Antibody variants against archaeal ribosomal protein uL23

A tyrosine on a short helix near the N-terminus is the landmark of this site on uL23, an archaeal large ribosomal subunit protein. Both chains of the starting antibody Fv meet at its ring. All structures and binding effects described here are inferred by computation, not observed.

Target sequence: MKDIYKILKYPLTTEKAVRSVEAENTLIFAVSKSSNKKEIKWAIEKEYKVKVKGVRTNIDMKGIKKAYIKLDQSTPAVDITSKLGLI

Starting antibody: VH: EVQLVESGGGLIQPGGSLRLSCAASGLTVSDVAMSWVRQAPGKGLEWVSVISPSGSTHYADSVKGRFTISRDNSKNTLYLQMNSLRAEDTAVYYCARNLPYLNSWGQGTLVTVSS VL: DIQMTQSPSSLSASVGDRVTITCQASQDDDYPRNWYQQKPGKAPKLLIYDASTLKTGVPSRFSGSGSGTDFTFTISSLQPEDIATYYCQQGSLSTATFGQGTRLEIK

The two are predicted to dock like this:
């Protein structure tokens, strides 16, 4: 069993990330470069007890891997960010 | 709206044990990471421990092996079991909501370890 | 692990002054940097997270900036109620490390 924190690094709190929560039901996390979409989905579902519809990833110019984690409509992303105290 | 109330502090001799409690309202302790942070009199803040939503635990090196973080979800309460207490553990202990930043804090409970 | 060093350790300033506190990390690990205010006898209070984002309800005279290893916290016009100790903090989802604190007084 992999340690969740070897996959998930921190949630993003940028204006884009907030809009993504509201408009697309999508969380944005910085993740380990060595992680893959299956591991990221597992980690989010395990950590926050949610259902993930899909994961997209990219690596930015600074070398930070970001995951765009679309949640199932049964789990509003705004509920997760509210629990984390982000909004 | 979020309230965290610590209790269980007091005077204890070196080598003793003590359990701190943090009663939460306005949040569910299993939904977010919950931390203990301590502050020795006149000193700065030192993070002590965290329990994650999934139940994974992590500790500062200074307390590893002696302190245990836990929670009782039915009581919505966070705990810190402190064993083998030393004088340097004397501090106000705060419970706090979340990581990577601590966005709600209790008022603290004082633990004094002295002969 | 990471060490956070604040400068200065203490400072005195007049009401209306611009106050700047710096925080230097021992590593550029790209984890969030956060700032807290602790008034005497009170618990710490989060002011700024992720270097520059003000927590809801925090006055706009407070600001933060920086990246890499060097981070700055600024009060644009010091008010009497800003007497406190200020802490920077690096955090991950599993650990947190605080700077040693900066005690701010009014002249």
């Amino acid at each position: 069993m992999k340690d969740i924190y070897k996959i998930l690094k921190y949630p993003l709190t940028t204006e884009k990330a907030v809009r993504s929560v509201e408009a697309e039901n999508t969380l944005i996390f910085a993740v380990s470069k060595s992680s893959n979409k299956k591991e990221i989905k597992w980690a989010i579902e395990k950590e926050y007890k949610v259902k993930v519809k899909g994961v997209r990833t990219n690596i930015d110019m600074k070398g930070i891997k970001k995951a765009y984690i679309k949640l199932d409509q049964s789990t509003p992303a705004v509920d997760i960010t509210s629990k984390l105290g982000l909004i | 709206e979020v309230q965290l109330v610590e209790s269980g502090g007091g005077l204890i001799q070196p080598g003793g044990s003590l359990r701190l409690s943090c009663a939460a309202s306005g949040l569910t302790v299993s939904d977010v990471a919950m931390s203990w942070v301590r502050q020795a009199p006149g000193k700065g803040l030192e993070w002590v421990s965290v329990i994650s939503p999934s139940g994974s635990t992590h500790y500062a090196d200074s307390v590893k092996g002696r302190f245990t973080i836990s929670r009782d979800n039915s009581k919505n309460t966070l705990y810190l079991q402190m064993n083998s207490l030393r004088a340097e553990d004397t501090a106000v202990y705060y419970c706090a909501r979340n990581l990577p930043y601590l966005n709600s804090w209790g008022q603290g409970t004082l633990v004094t370890v002295s002969s | 692990d990471i060490q956070m060093t604040q400068s200065p350790s203490s400072l005195s300033a007049s009401v209306g002054d611009r106050v700047t506190i710096t925080c230097q990390a021992s590593q550029d690990d790209d984890y969030p940097r956060n700032w807290y205010q602790q008034k005497p006898g009170k618990a710490p209070k989060l002011l700024i997270y992720d270097a520059s984002t003000l927590k809801t309800g925090v006055p706009s005279r407070f600001s933060g900036s920086g990246s890499g290893t060097d981070f700055t916290f600024t009060i644009s016009s010091l008010q009497p109620e800003d007497i406190a100790t200020y802490y920077c903090q690096q955090g991950s989802l599993s650990t947190a490390t605080f700077g040693q604190g900066t005690r701010l007084e009014i002249k």

Numbering is sequential along each chain. Initially, the light chain covers the target's Tyr5 and Leu8 to Tyr10. Heavy-chain CDR-H2 holds target Tyr5 and Glu47, while CDR-H1 and CDR-H3 reach target Lys83 to Leu86. Each mutant is compared with the parent sequence, the best design up to that point.

Mutant 1. Heavy-chain p.Ser52Lys/p.Arg97Pro/p.Asn103Leu is predicted to destabilize the complex severely. In the parent, Ser52 hydrogen-bonds to target Tyr5, Asn103 bonds to the backbone of target Leu84 and Gly85, and Arg97 grazes that region. The mutant has no reliable modelled pose, so no single swap can be blamed.

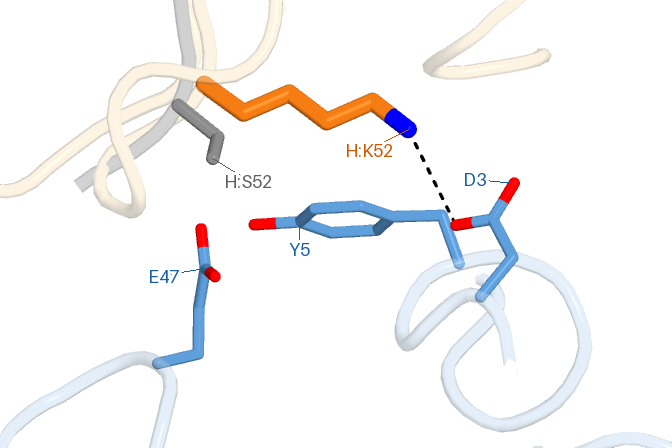
Heavy-chain p.Ser52Lys beside target Asp3, Tyr5 and Glu47, with the old side chain gray, the new one orange and target residues blue. The close-ups each come from a single predicted structure, whose polar contacts are dashed; the description keeps to bonds found in a majority of the models.

Mutant 2. With light-chain p.Leu93Arg, the antibody is predicted to bind far more weakly. This CDR-L3 leucine lies against target Tyr5, Leu8, Lys9 and Tyr10. Arginine gives up both tyrosines and forms a salt bridge with target Glu47, which loses its packing with heavy-chain Ser54. The charge pair seems a poor substitute for nonpolar contact.

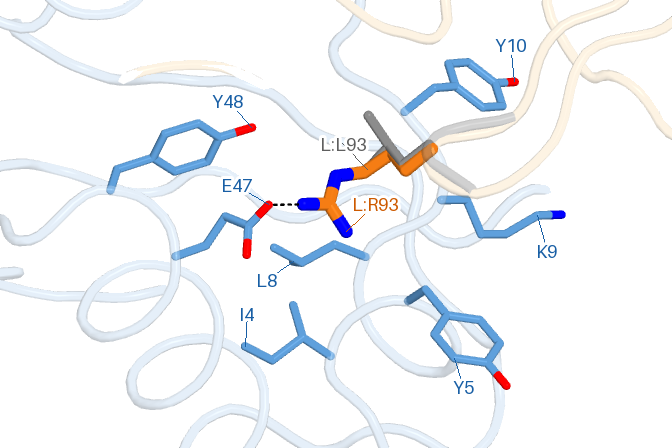
Light-chain p.Leu93Arg with target Tyr5, Leu8, Lys9, Tyr10 and Glu47.

Mutant 3. Heavy-chain p.Pro100Gly/p.Leu102Phe/p.Asn103Asp leaves predicted binding about the same, and the parent stays. These CDR-H3 swaps remove Pro100's packing on target Pro11 and Asn103's backbone bonds, while position 102 makes no lasting contact either way. New contacts, including heavy-chain Leu99 against target Leu84, may offset the losses.

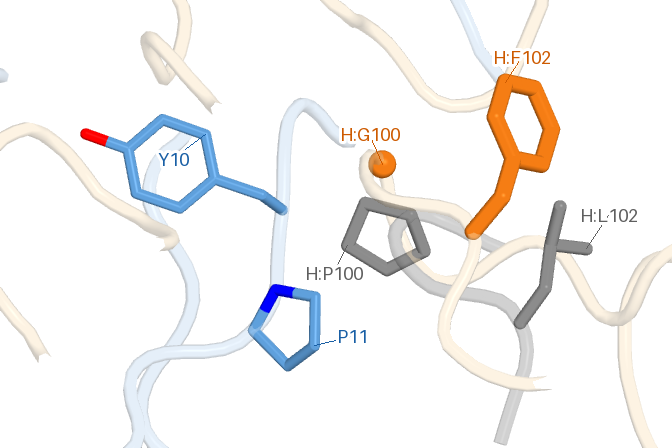
Heavy-chain p.Pro100Gly/p.Leu102Phe near target Tyr10 and Pro11.

Mutant 4. Heavy-chain p.Arg97Trp is predicted to stabilize the complex and becomes the parent sequence. Arginine only skims target Ser82, Lys83 and Gly85, whereas the indole rests on Gly85. A glycine's exposed backbone can suit a flat ring, which may outweigh heavy-chain Tyr101 losing target Leu86 and heavy-chain Asn103 losing its bond to target Leu84.

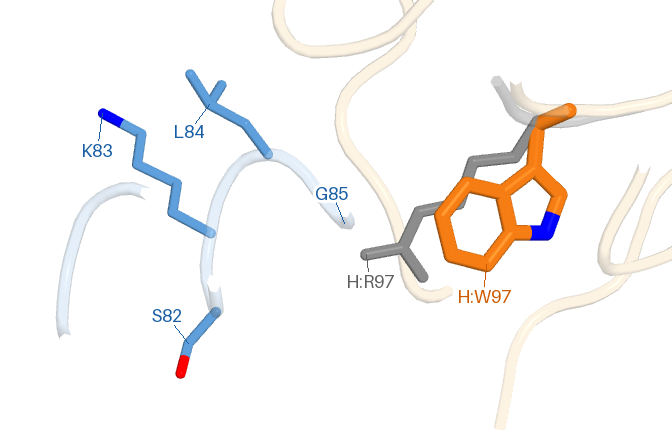
Heavy-chain p.Arg97Trp beside target Ser82, Lys83, Leu84 and Gly85.

Mutant 5. Combining heavy-chain p.Pro100Gly with light-chain p.Pro32Met/p.Leu93Phe gives a design that is predicted to bind more tightly, and all three swaps carry forward. Phe93 keeps leucine's partners, reaches target Pro11 and Phe29, and forms a backbone-to-backbone hydrogen bond with target Lys9. Met32 packs against target Tyr10 as proline did, and Gly100 releases Pro11. Fuller coverage of this largely nonpolar patch is a plausible cause, though the swaps are not separated here.

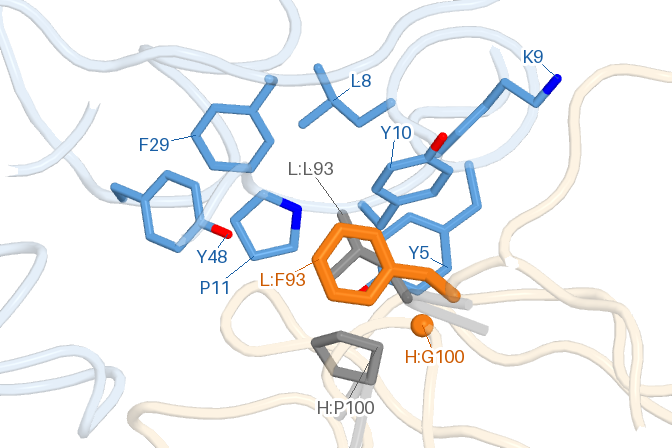
Light-chain p.Leu93Phe and heavy-chain p.Pro100Gly with target Tyr5, Leu8, Lys9, Tyr10, Pro11 and Phe29.

Mutant 6. Heavy-chain p.Trp97Arg with light-chain p.Ser92Asn is predicted to stabilize the complex further and takes over as parent. The restored arginine trades packing on target Gly85 for a hydrogen bond to the target's Leu84 backbone, and heavy-chain Leu99 gains contact with Leu84. Asn92 lies against target Lys9, as serine did. Arginine may fit better in these altered surroundings, or Asn92 may supply the gain.

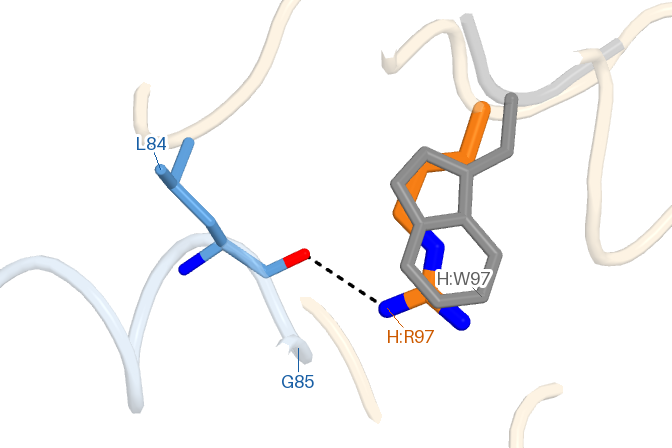
Heavy-chain p.Trp97Arg beside target Leu84 and Gly85.

Mutant 7. Heavy-chain p.Pro53Leu/p.Ser56Asn plus light-chain p.Phe93Ile is predicted to bind much more weakly. Of phenylalanine's partners, Ile93 keeps only target Tyr5. Leu53 adds target Tyr48 to proline's contact with Glu47, and Asn56 loses serine's faint touch on target Ile4. The pose shifts, and heavy-chain Ser52 and Ser54 lose hydrogen bonds to Glu47. Disruption of both regions probably contributes.

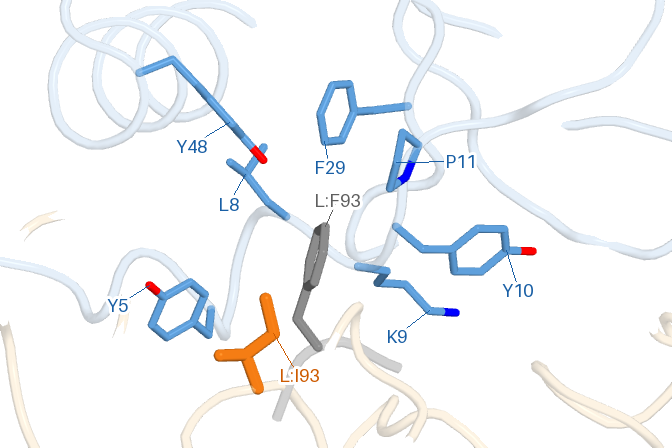
Light-chain p.Phe93Ile with target Tyr5, Leu8 to Pro11, and Phe29.

Mutant 8. On its own, light-chain p.Phe93Met is predicted to destabilize the complex. Methionine retains phenylalanine's partners and the backbone bond to target Lys9, so the contacts do not explain the loss. A rigid ring may fit among the target's aromatic residues better than a flexible chain.

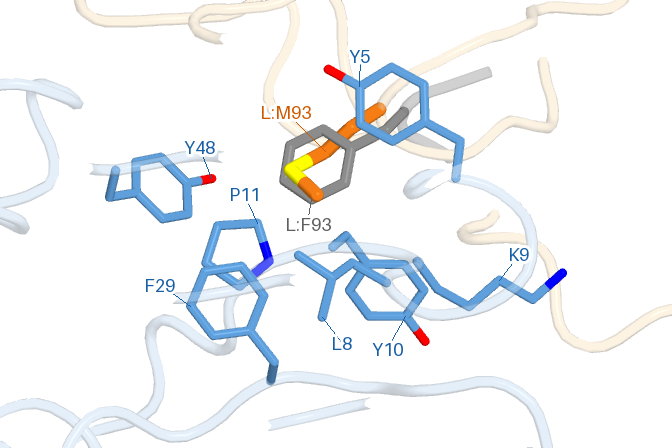
Light-chain p.Phe93Met among target Tyr5, Tyr10, Pro11 and Phe29.

Mutant 9. Heavy-chain p.Ala33Val/p.Pro53Gly/p.Tyr101Ile is predicted to destabilize the complex greatly. Val33 packs against target Tyr5, which alanine only brushes, and Gly53 replaces packing on target Glu47 with a backbone hydrogen bond. Ile101 loses tyrosine's light contact with target Thr13 and Leu86, and light-chain Tyr49 also leaves Thr13. Glycine may loosen CDR-H2, but any of these swaps could be responsible.

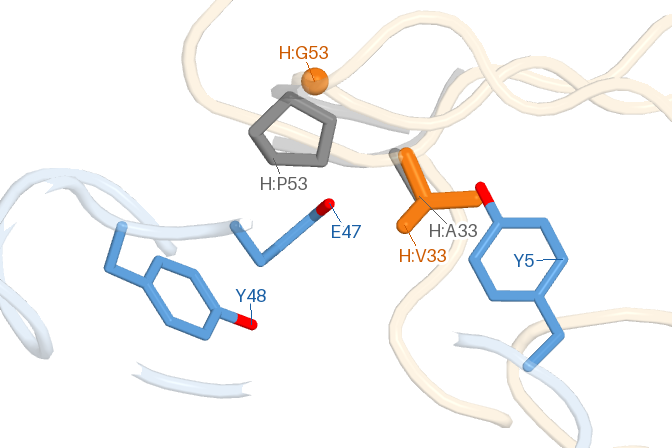
Heavy-chain p.Ala33Val/p.Pro53Gly near target Tyr5, Glu47 and Tyr48.

Mutant 10. The single swap heavy-chain p.Val32Phe yields an antibody that is predicted to bind far more weakly. In CDR-H1, valine sits against target Leu84, while phenylalanine lies on Ser82 and Lys83 instead. Heavy-chain Arg97 loses its bond to Leu84, and heavy-chain Leu99 leaves target Leu86. The ring seems too bulky here, despite a salt bridge gained between heavy-chain Asp31 and Lys83.

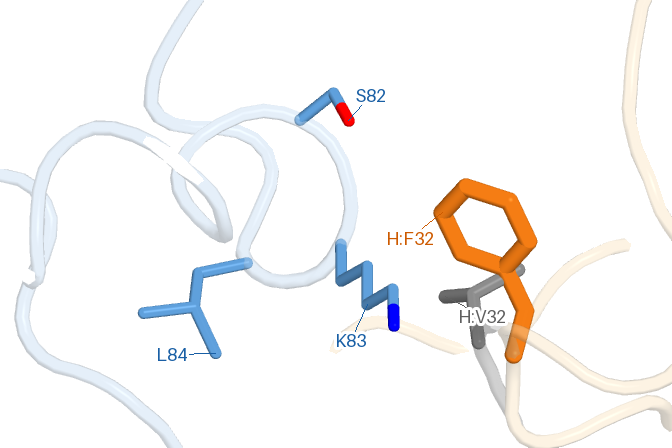
Heavy-chain p.Val32Phe beside target Ser82, Lys83 and Leu84.

Mutant 11. For heavy-chain p.Asp31Thr/p.Leu99Tyr, the prediction is also much weaker binding. Thr31 barely reaches target Lys83, against which aspartate packs. Tyr99 keeps target Pro11 and Leu86 but exchanges packing on Leu84 for a bond to its backbone, while heavy-chain Arg97 loses its own bond there. Removing the acid near a lysine and crowding the leucines could both be costly.

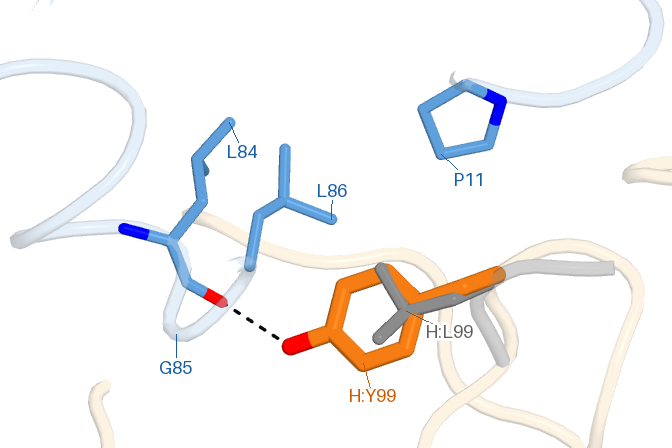
Heavy-chain p.Leu99Tyr with target Pro11, Leu84, Gly85 and Leu86.

Mutant 12. Light-chain p.Asn92Tyr is predicted to destabilize the complex sharply. Asparagine packs against target Lys9, but tyrosine turns to target Tyr5 and Lys6. Heavy-chain Ser54 loses its backbone bond to target Glu47, and heavy-chain His58 its bond to target Asp3. The large ring apparently unsettles neighbouring CDR-H2.

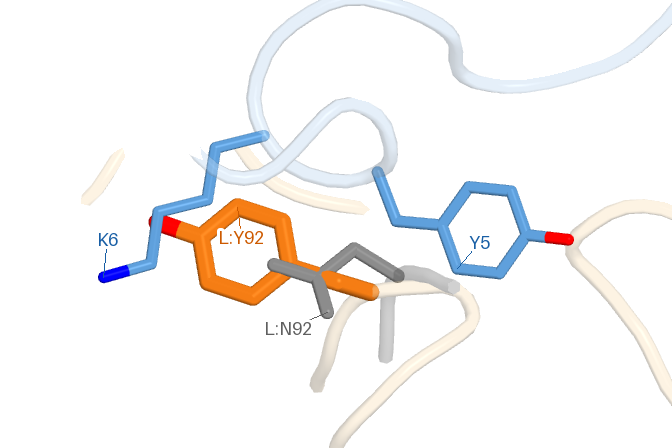
Light-chain p.Asn92Tyr near target Tyr5 and Lys6, with the old binder laid onto the new pose.

Mutant 13. Pairing heavy-chain p.Pro53Thr with light-chain p.Phe93Met gives a design that is predicted to bind much more weakly. Met93 again keeps phenylalanine's contacts, and Thr53 adds hydrogen bonds to target Glu47 while still packing there. The drop exceeds that of Met93 alone, which implicates threonine. Proline's rigidity may matter more than extra bonds.

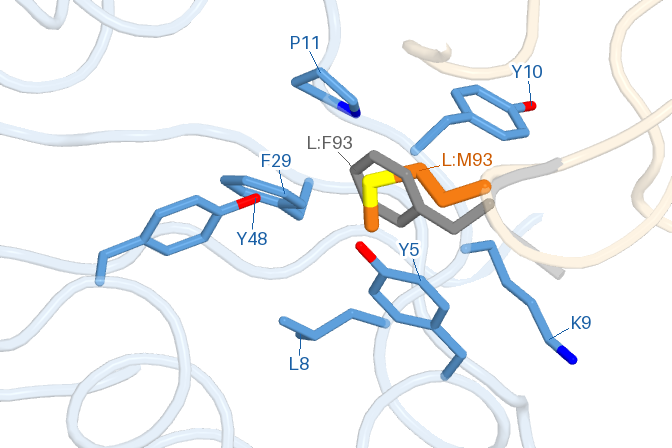
Light-chain p.Phe93Met with target Tyr5, Leu8 to Pro11, and Phe29.

Mutant 14. Heavy-chain p.Ser52Arg with light-chain p.Phe93Leu is predicted to bind more weakly. Arg52 stays on target Tyr5 and turns serine's hydrogen bond with target Glu47 into a salt bridge. Leu93 holds target Lys9 to Pro11 but loses Tyr5, Leu8 and Phe29. The reduced packing may outweigh the charge pair, although arginine could carry its own cost.

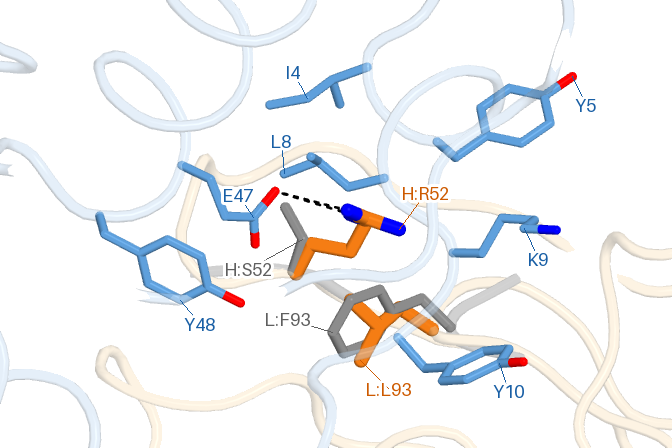
Light-chain p.Phe93Leu and heavy-chain p.Ser52Arg with target Tyr5, Leu8, Lys9, Tyr10 and Glu47.

Mutant 15. Heavy-chain p.Ser52Asn/p.Leu99Trp is predicted to destabilize the complex by a wide margin. Asn52 keeps target Tyr5 but loses the bond to Glu47, while Trp99 retains leucine's partners, target Pro11, Leu84 and Leu86. The pose shifts, and heavy-chain His58 leaves target Asp3 and Tyr5. Either larger side chain might push the antibody out of position.

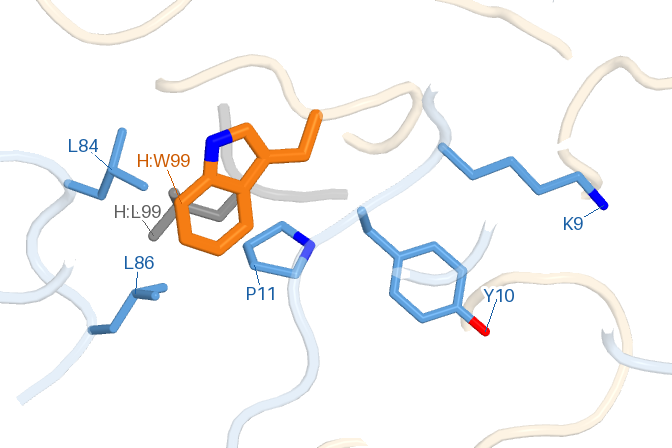
Heavy-chain p.Leu99Trp with target Tyr10, Pro11, Leu84 and Leu86.

The best design is mutant 6, which has a confidently modelled interface and is predicted to bind far more tightly than the start. Its net changes are heavy-chain p.Pro100Gly and light-chain p.Pro32Met/p.Ser92Asn/p.Leu93Phe.

Final antibody: VH: EVQLVESGGGLIQPGGSLRLSCAASGLTVSDVAMSWVRQAPGKGLEWVSVISPSGSTHYADSVKGRFTISRDNSKNTLYLQMNSLRAEDTAVYYCARNLGYLNSWGQGTLVTVSS VL: DIQMTQSPSSLSASVGDRVTITCQASQDDDYMRNWYQQKPGKAPKLLIYDASTLKTGVPSRFSGSGSGTDFTFTISSLQPEDIATYYCQQGNFSTATFGQGTRLEIK

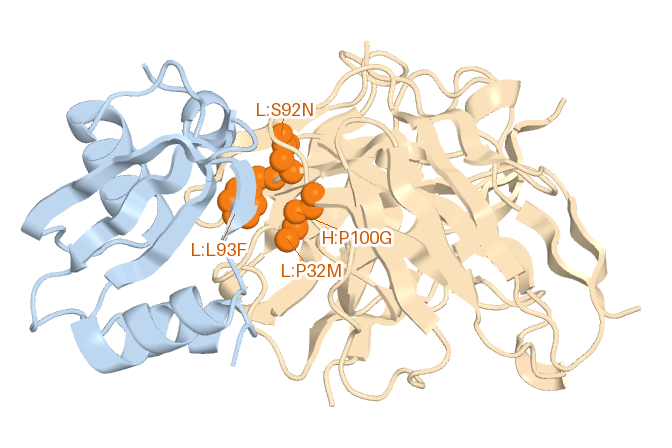
The final complex, with the target pale blue, the binder pale orange and side chains that differ from the start as orange spheres.

The predictions favor phenylalanine at light-chain 93, covering target Tyr5, Leu8 to Pro11 and Phe29, beside a compact polar residue at light-chain 92. Around target Glu47, they favor small hydrogen-bonding serines at heavy-chain 52 and 54, with Pro53 between them. The target's Leu84 and Leu86 region suits aliphatic heavy-chain Val32 and Leu99, with heavy-chain Arg97 bonding to the backbone. They argue against arginine at light-chain 93, large rings at heavy-chain 32 or light-chain 92 and, less certainly, rings at heavy-chain 99. They also discourage giving up nonpolar packing for a salt bridge.